Designing a minibinder against a Pseudomonas DUF4145 protein

The surface that the binder covers is built mostly from helices, with greasy side chains set among charged ones and a loop along one edge. It belongs to a DUF4145 domain-containing protein from Pseudomonas, and the binder is a 63-residue chain with three helices. All structures and binding changes here come from computer prediction, not from experiments.

Target sequence: MKIDHWHSDYGDVDPELYPPRISRKAPDWLWNLPSDWWSLMREIYGALHANSRRLAVMGSRTVIDLYLTEAVGNGGSFKERLDRLVSSGQLAPDDRSTLNAALEAGNAAAHRGHTPNASDLSAVMDIVEHLLHKFVLKRRADSLQKNIPARNHK

Starting binder: DFFDLSGMSKGERFVLAMKALEKSGDEELIDRLMSKFAESDDDDYDSWMDAIDDFLSDVEKSS

Here is the predicted structure of the unmutated complex.
């Protein structure tokens, strides 16, 4: 218990009357992303905090495009590249369905002037973070295999 | 002088657009970016990049 009320009996602003902005902690491994991917993810978290949900959806779509280019190349449509990601075992079919539904709902809301809901954004961010974390781990594993100590000589 | 978009990656261009919106705090700028994206083909990332570049050009003209 770290909150004290003894100096004031004035009405505290009830947090339930002012819904909190979307707050999502940036994972520590983000530093290992390519610098432009890292920068984009920082702006997405900032947009969520500022309750700019439309921008967060567009940013998430953009970072997924960057990931797809690296994972399966830039040939074909966004949907076709997601299908290749599933076929290669890099994205679970259930996650692909969730991502597609959440991004379409967010885009539809943005086009019609509706605000995307927090549950859809949370699902998108969970999948994005999962994909990017796997990317980071794969690059780290590849780097370990290439860094054989034979070049360290006297 | 204008943004040097030719030296920026796709991710860097979108970050610049998001920063312009954050700096302004202006809902009209958000609506302009959303309008540019509504005109793009969601299945074609190059259309999305054209929308980003058009938005950045519009912001630069306004400042």
């Amino acid at each position: 218990m770290k909150i004290d009320h003894w100096h004031s009996d004035y009405g505290d602003v009830d947090p339930e009357l002012y819904p909190p902005r979307i707050s999502r902690k940036a994972p520590d491994w983000l530093w290992n992303l390519p610098s432009d991917w890292w920068s984009l993810m920082r702006e997405i978290y900032g947009a969520l905090h500022a309750n700019s949900r439309r921008l967060a959806v567009m940013g998430s779509r953009t970072v997924i495009d960057l990931y797809l280019t690296e994972a399966v190349g830039n040939g074909g449509s966004f949907k076709e590249r997601l299908d290749r990601l599933v076929s290669s075992g890099q994205l679970a079919p259930d996650d692909r369905s969730t991502l597609n539904a959440a991004l379409e709902a967010g885009n539809a809301a943005a086009h019609r002037g509706h605000t995307p809901n927090a549950s859809d954004l949370s699902a998108v961010m969970d999948i994005v973070e999962h994909l990017l974390h796997k990317f980071v781990l794969k690059r780290r594993a590849d780097s370990l295999q290439k860094n054989i100590p034979a070049r360290n000589h006297k | 002088d204008f943004f040097d978009l030719s030296g920026m990656s796709k991710g860097e261009r979108f970050v610049l657009a998001m920063k312009a919106l954050e700096k302004s705090g202006d809902e009209e700028l958000i609506d302009r970016l959303m309008s540019k994206f509504a005109e793009s083909d969601d299945d074609d990332y190059d259309s999305w990049m054209d929308a980003i570049d058009d938005f950045l050009s519009d912001v630069e003209k306004s400042s």

At the outset, the binder's first helix lies against target L40, E43 and L55, its second crosses R54 and M58, and its third meets R61, T62 and D65. Each variant is compared with the baseline, the best design up to that point, which stays in place unless a variant improves on it.

1. What happens with I30Q and D43L together? This variant is less likely to bind, by the model, which cannot place it with confidence. Binder I30 only grazed target R54 and L55, while D43, in a loop, formed a backbone hydrogen bond with target F78. Leucine has the same backbone groups, so these contacts alone do not explain the setback, and either substitution could be responsible.

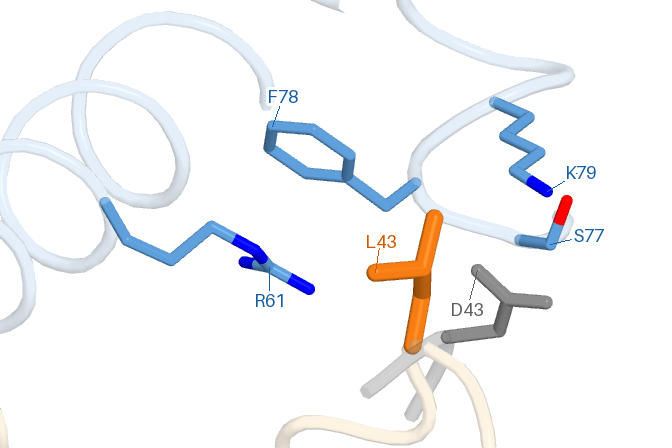
D43L near target R61, S77, F78 and K79, with the variant laid onto the earlier pose, the old side chain gray, the new one orange and target residues blue. Throughout, dashed lines are the polar contacts of just the one model drawn; the text goes by what most predictions agree on, which may be fewer bonds.

2. How does the binder respond to E12Y with A38G? Predicted binding stays about level. In the first helix, tyrosine keeps the glutamate's contact with target D36 and adds a hydrogen bond to S35. In the second, glycine gives up alanine's contact with target H111, and the backbone bond from binder D43 to target F78 also goes. Gains and losses may cancel.

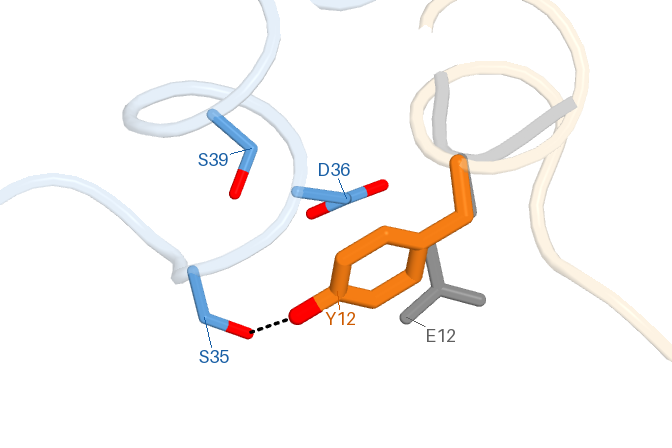
E12Y beside target S35, D36 and S39.

3. What does F14M do on its own? The modelled interaction gets stronger, and this variant becomes the baseline. Phenylalanine, in the first helix, lay against target L40, M58, G59 and T62. Methionine keeps all but G59, while binder M18 now reaches target G59 and I44. A slim, flexible chain probably suits this largely nonpolar patch better than a rigid ring, leaving its neighbor room to settle.

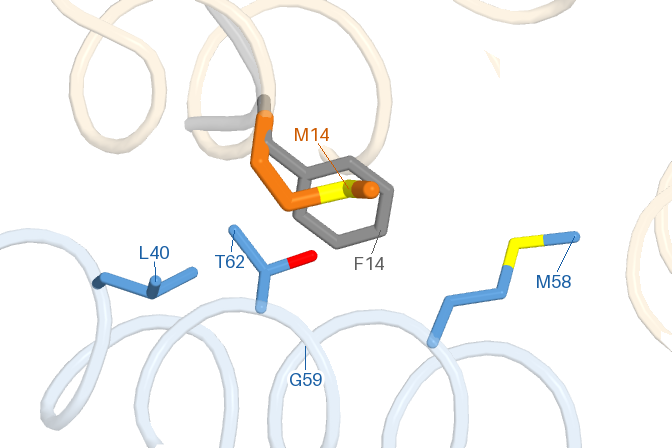
F14M among target L40, M58, G59 and T62.

4. Where do E28A, D41F and Y45F lead? They bring a predicted gain, and all three enter the baseline. Position 28 makes no lasting contact either way. In the loop, D41 had none either, but phenylalanine nestles among target F78, K79, L103, E104 and N107, and its backbone bonds to R61. In the third helix, residue 45 moves from target D65 and F78 to T62, D65 and L66. Burying a ring at 41 is an attractive explanation, though no substitution is tested separately.

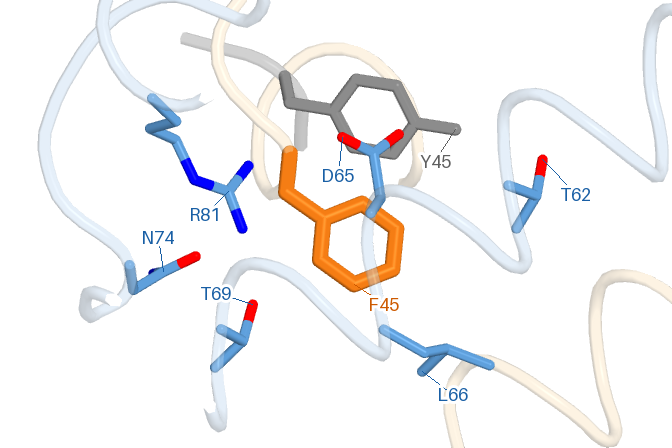
Y45F near target T62, D65, L66 and N74, with the old binder laid onto the new pose.

5. What about A38K, D42R and F45I? The combination is predicted to diminish binding. Lysine touches target N107 and H111 but lacks the backbone bond to N107 that alanine had acquired. Binder D42 was hydrogen-bonded to S77, F78 and K79 in the target's loop, whereas arginine merely brushes S77. Isoleucine keeps target D65 but lets go of T62 and L66. The missing ring and the added positive charge near target K79 are both plausible causes.

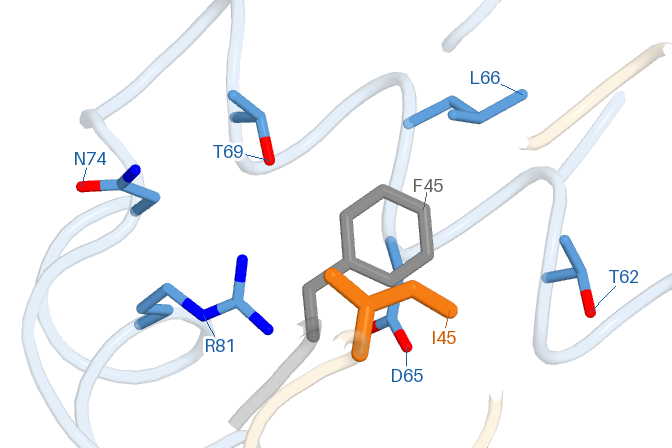
F45I near target T62, D65, L66 and T69.

6. Does the hydroxyl added by F41Y matter? The model sees little difference in binding. Tyrosine retains most of phenylalanine's surroundings, including target F78 and L103, and gains a hydrogen bond to N100, while binder S40 loses its backbone bond to target R61. A new hydrogen bond need not pay off, since polar groups must shed water to form it.

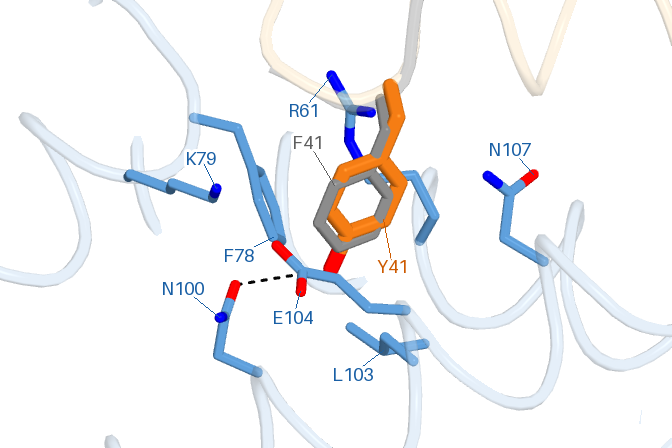
F41Y among target F78, N100, L103, E104 and N107.

7. What follows from A38E alone? Predicted binding hardly moves. Alanine touched target H111 and bonded to N107 through its backbone; glutamate rests against both and hydrogen-bonds to H111 instead. This looks like an even trade at a position with room for a longer side chain.

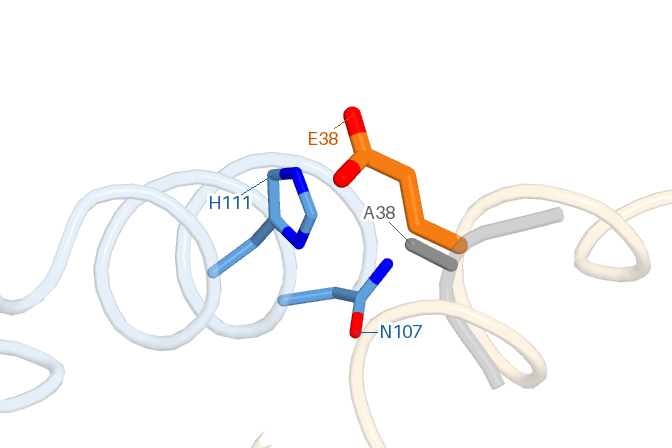
A38E beside target N107 and H111.

8. How do K19S, F41Y and D46E fare together? There is no clear predicted gain or loss. In the first helix, serine cannot keep lysine's salt bridge with target E43. Tyrosine again bonds to target N100, and in the third helix glutamate preserves aspartate's hydrogen bond to target N74. The K19 salt bridge appears dispensable, at least in this company.

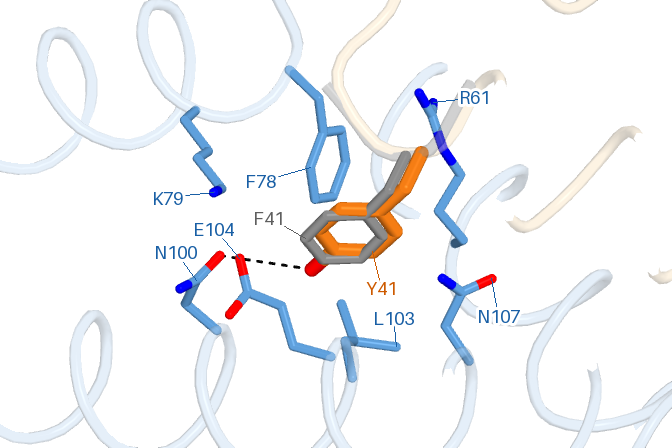
F41Y with target R61, F78, K79, N100 and L103.

9. What is the effect of D42Y? The modelled interaction is about as strong as before. Tyrosine leans on target K79 but gives up the hydrogen bonds that aspartate made with S77, F78 and K79. Binder F41 and D43 lose their backbone bonds to target R61, while S40 gains a bond to it. The contacts do not explain why this costs so little, and they caution against blaming the fifth variant on lost D42 bonds alone.

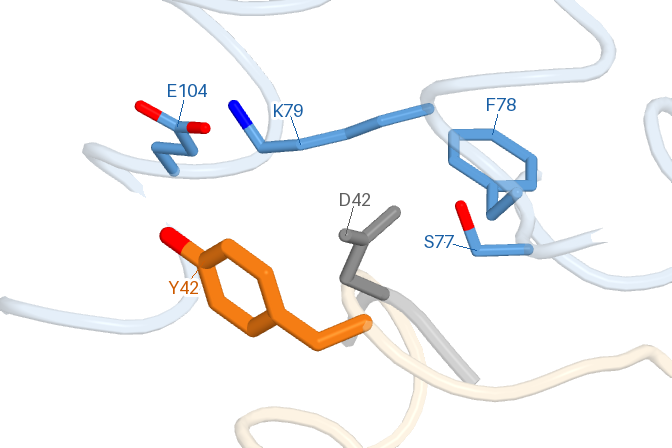
D42Y near target S77, F78, K79 and E104.

10. What comes of pairing V15T with S63Q? The prediction is essentially unchanged. Valine, in the first helix, touched target S39, L40 and E43; threonine, similar in shape but more polar, keeps only E43. Position 63, at the binder's tail, has no persistent contact in either form. Valine's extra contacts seem to contribute little.

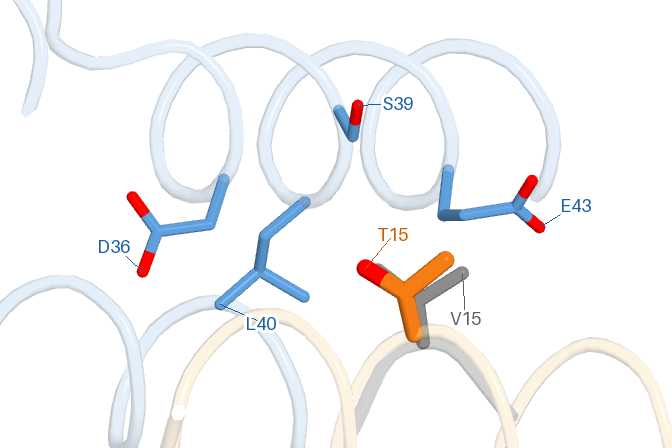
V15T beside target D36, S39, L40 and E43.

11. And E12M, E22F and F41I? This variant is predicted to bind much more weakly, and its pose shifts. Residue 12 goes from grazing target D36 to lying on S39, L40 and E43, and residue 22 spreads from L55 onto R54 and M58. Isoleucine at 41 keeps target F78, K79 and E104 but loses L103, N107 and the bond to R61. Binder M14 comes away from target L40 and M58. New greasy contacts may favor a poorer arrangement, or the missing ring may unsettle the old one.

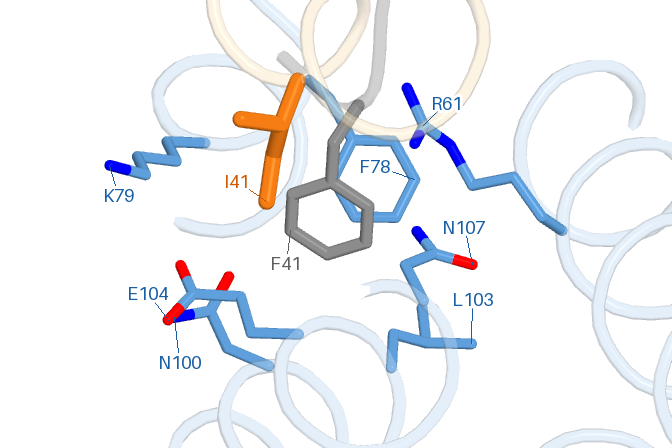
F41I among target R61, F78, K79, L103, E104 and N107.

12. What do L21D and F37L change? Very little, as far as predicted binding goes. Aspartate still touches target L55, as leucine did from the first helix. In the second helix, F37 spanned target V57, M58, R61 and N107; leucine keeps M58 and bonds to N107 through its backbone. Covering M58 may be the main job here.

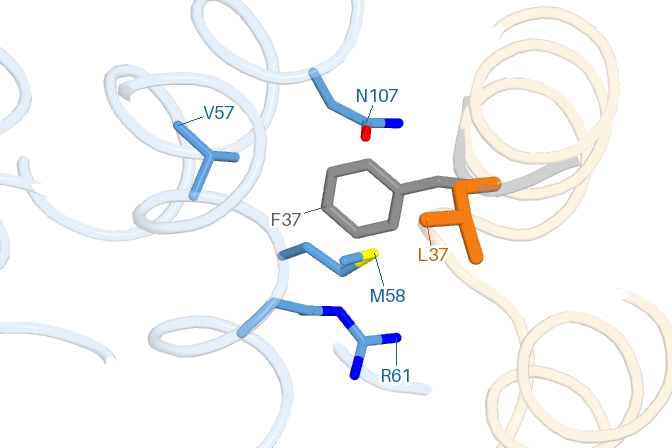
F37L near target V57, M58, R61 and N107.

13. How does the model treat G11A, F41W and D42N? It rates binding about the same. Glycine scarcely met the target, while alanine's methyl group reaches target D36, W37 and L40. Tryptophan holds on to target F78, L103 and E104, adding N100 but dropping K79, N107 and the bond to R61. Asparagine loses aspartate's hydrogen bonds to the target's loop. The site around 41 seems to accept aromatic rings of different sizes.

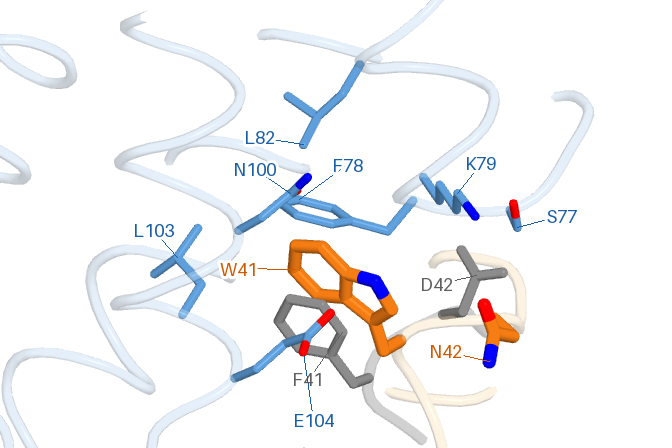
F41W and D42N near target S77, F78, K79, N100, L103 and E104.

14. What results from E22D with D44S? The modelled interaction holds steady. The shorter acid at 22 pulls back from target L55 until it only skims it. In the loop, D44 made glancing contact with target G76 and S77, and serine is just as loosely engaged with those and with R61 and R81. Neither original side chain appears to carry much of the interface.

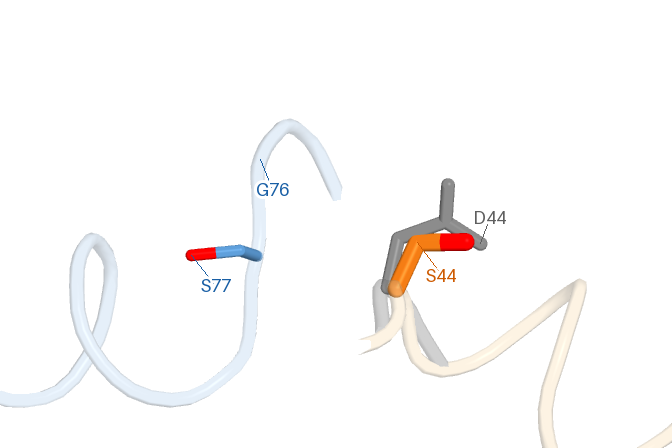
D44S beside target G76 and S77.

15. What if V15T is combined with L21A? The pair is predicted to boost binding, and both join the baseline. Threonine sits more lightly than valine on target S39, L40 and E43, and alanine still touches L55 as leucine did. Binder M18 gains contact with target I44, and E27 a salt bridge with R54, but both also appear in variants that bring no gain. Since V15T made no difference alongside S63Q, trimming residue 21 may be what helps, though it is never tried alone.

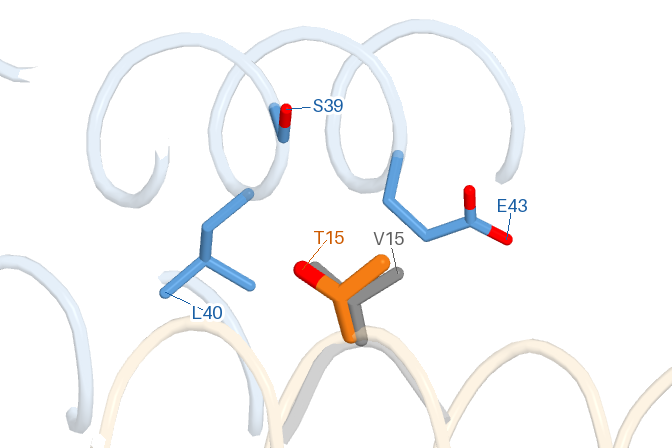
V15T near target S39, L40 and E43.

16. Where do E22L, D31E and A38E leave the design? Predicted binding remains much as it was. Leucine removes a negative charge close to target E43 and touches A47 as well as L55, but sacrifices glutamate's hydrogen bond to S52. The longer acid at 31, in the second helix, keeps the salt bridge with target R54. Glutamate at 38 adds hydrogen bonds to target N107 and H111, where alanine simply rested on H111. These extra contacts yield no evident net benefit.

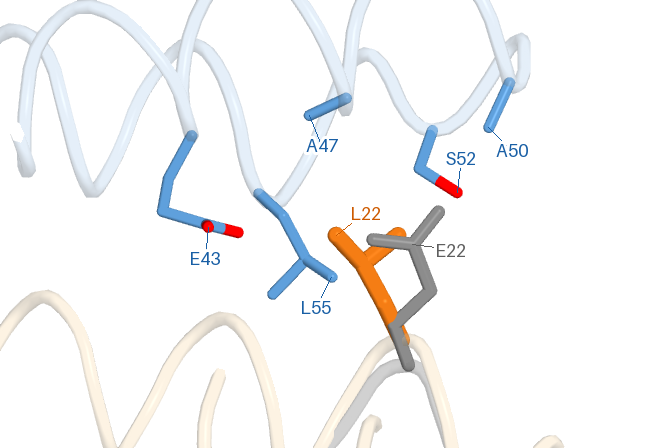
E22L among target E43, A47, A50, S52 and L55.

17. Does S9T make a difference? Not appreciably, by the model. Serine, in the loop before the first helix, hydrogen-bonds to target D36, and threonine does the same. The hydroxyl they share probably makes them interchangeable here.

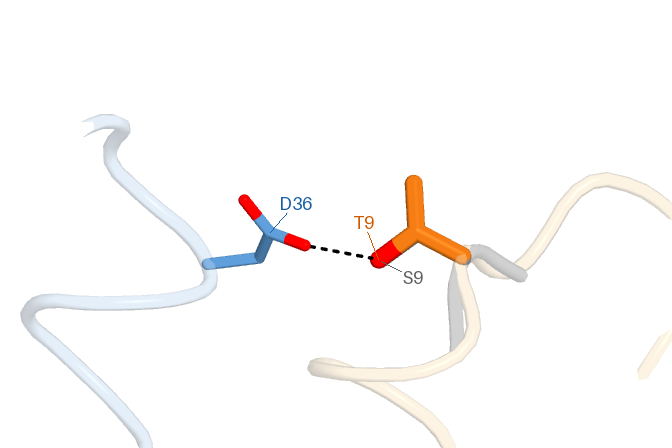
S9T beside target D36.

18. What happens with E27N, A38N and M49Q? The result is a predicted loss. In the second helix, neutral asparagine cannot sustain the salt bridge from E27 to target R54. Asparagine at 38 keeps alanine's contact with target H111 and bonds to N107, while in the third helix glutamine loses methionine's faint contact with target T62. Hydrogen bonds from binder S40 to target R61 and from D42 to the target F78 backbone also go. The lost charge is a reasonable suspect, but the substitutions cannot be separated.

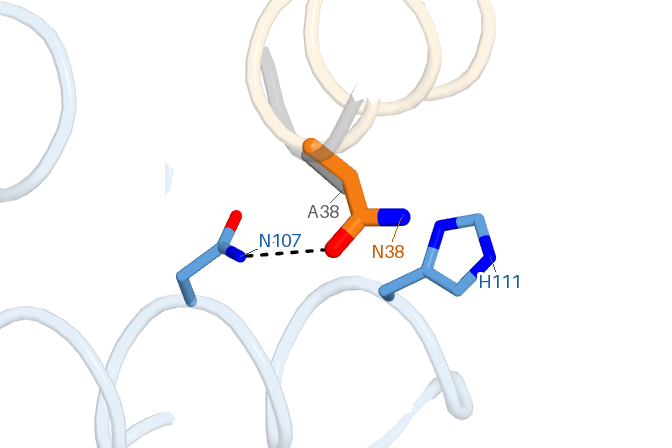
A38N beside target N107 and H111.

The best design overall is the fifteenth variant, which carries F14M, V15T, L21A, E28A, D41F and Y45F. It is far more likely to bind than the starting design, by the model, and its interface is predicted with confidence.

Final binder: DFFDLSGMSKGERMTLAMKAAEKSGDEALIDRLMSKFAESFDDDFDSWMDAIDDFLSDVEKSS

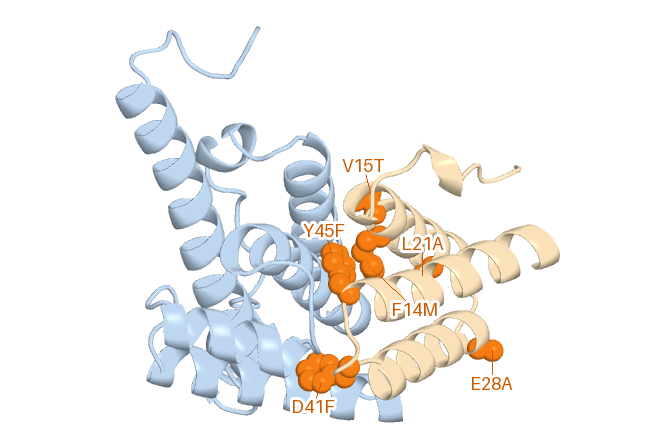
The whole final complex, with the target pale blue, the binder pale orange and the side chains that differ from the start as orange spheres.

What does this target want from a binder? The predictions favor a nonpolar center over target L40, L55 and M58, supplied by binder M14, M18, L33, M34, F37 and W48. Methionine in place of phenylalanine at 14 is the only gain traced to a single substitution. They also favor an aromatic ring at 41 beside target L103 and E104, where phenylalanine, tyrosine and tryptophan perform similarly, and phenylalanine at 45 against target T62, D65 and L66. A small residue at 21, together with threonine at 15, is preferred.

Around that center, the favored design keeps acids at 27 and 31 facing target R54, a hydroxyl at 9 facing D36, and a loop whose backbone at 42 and 43 bonds to target F78. Extra hydrogen bonds from residues 12, 38 or 41 bring no clear predicted advantage. The predictions discourage isoleucine in place of the rings at 41 or 45, removing the charge at 27, and I30Q paired with D43L, although each of these warnings comes from a variant with several substitutions.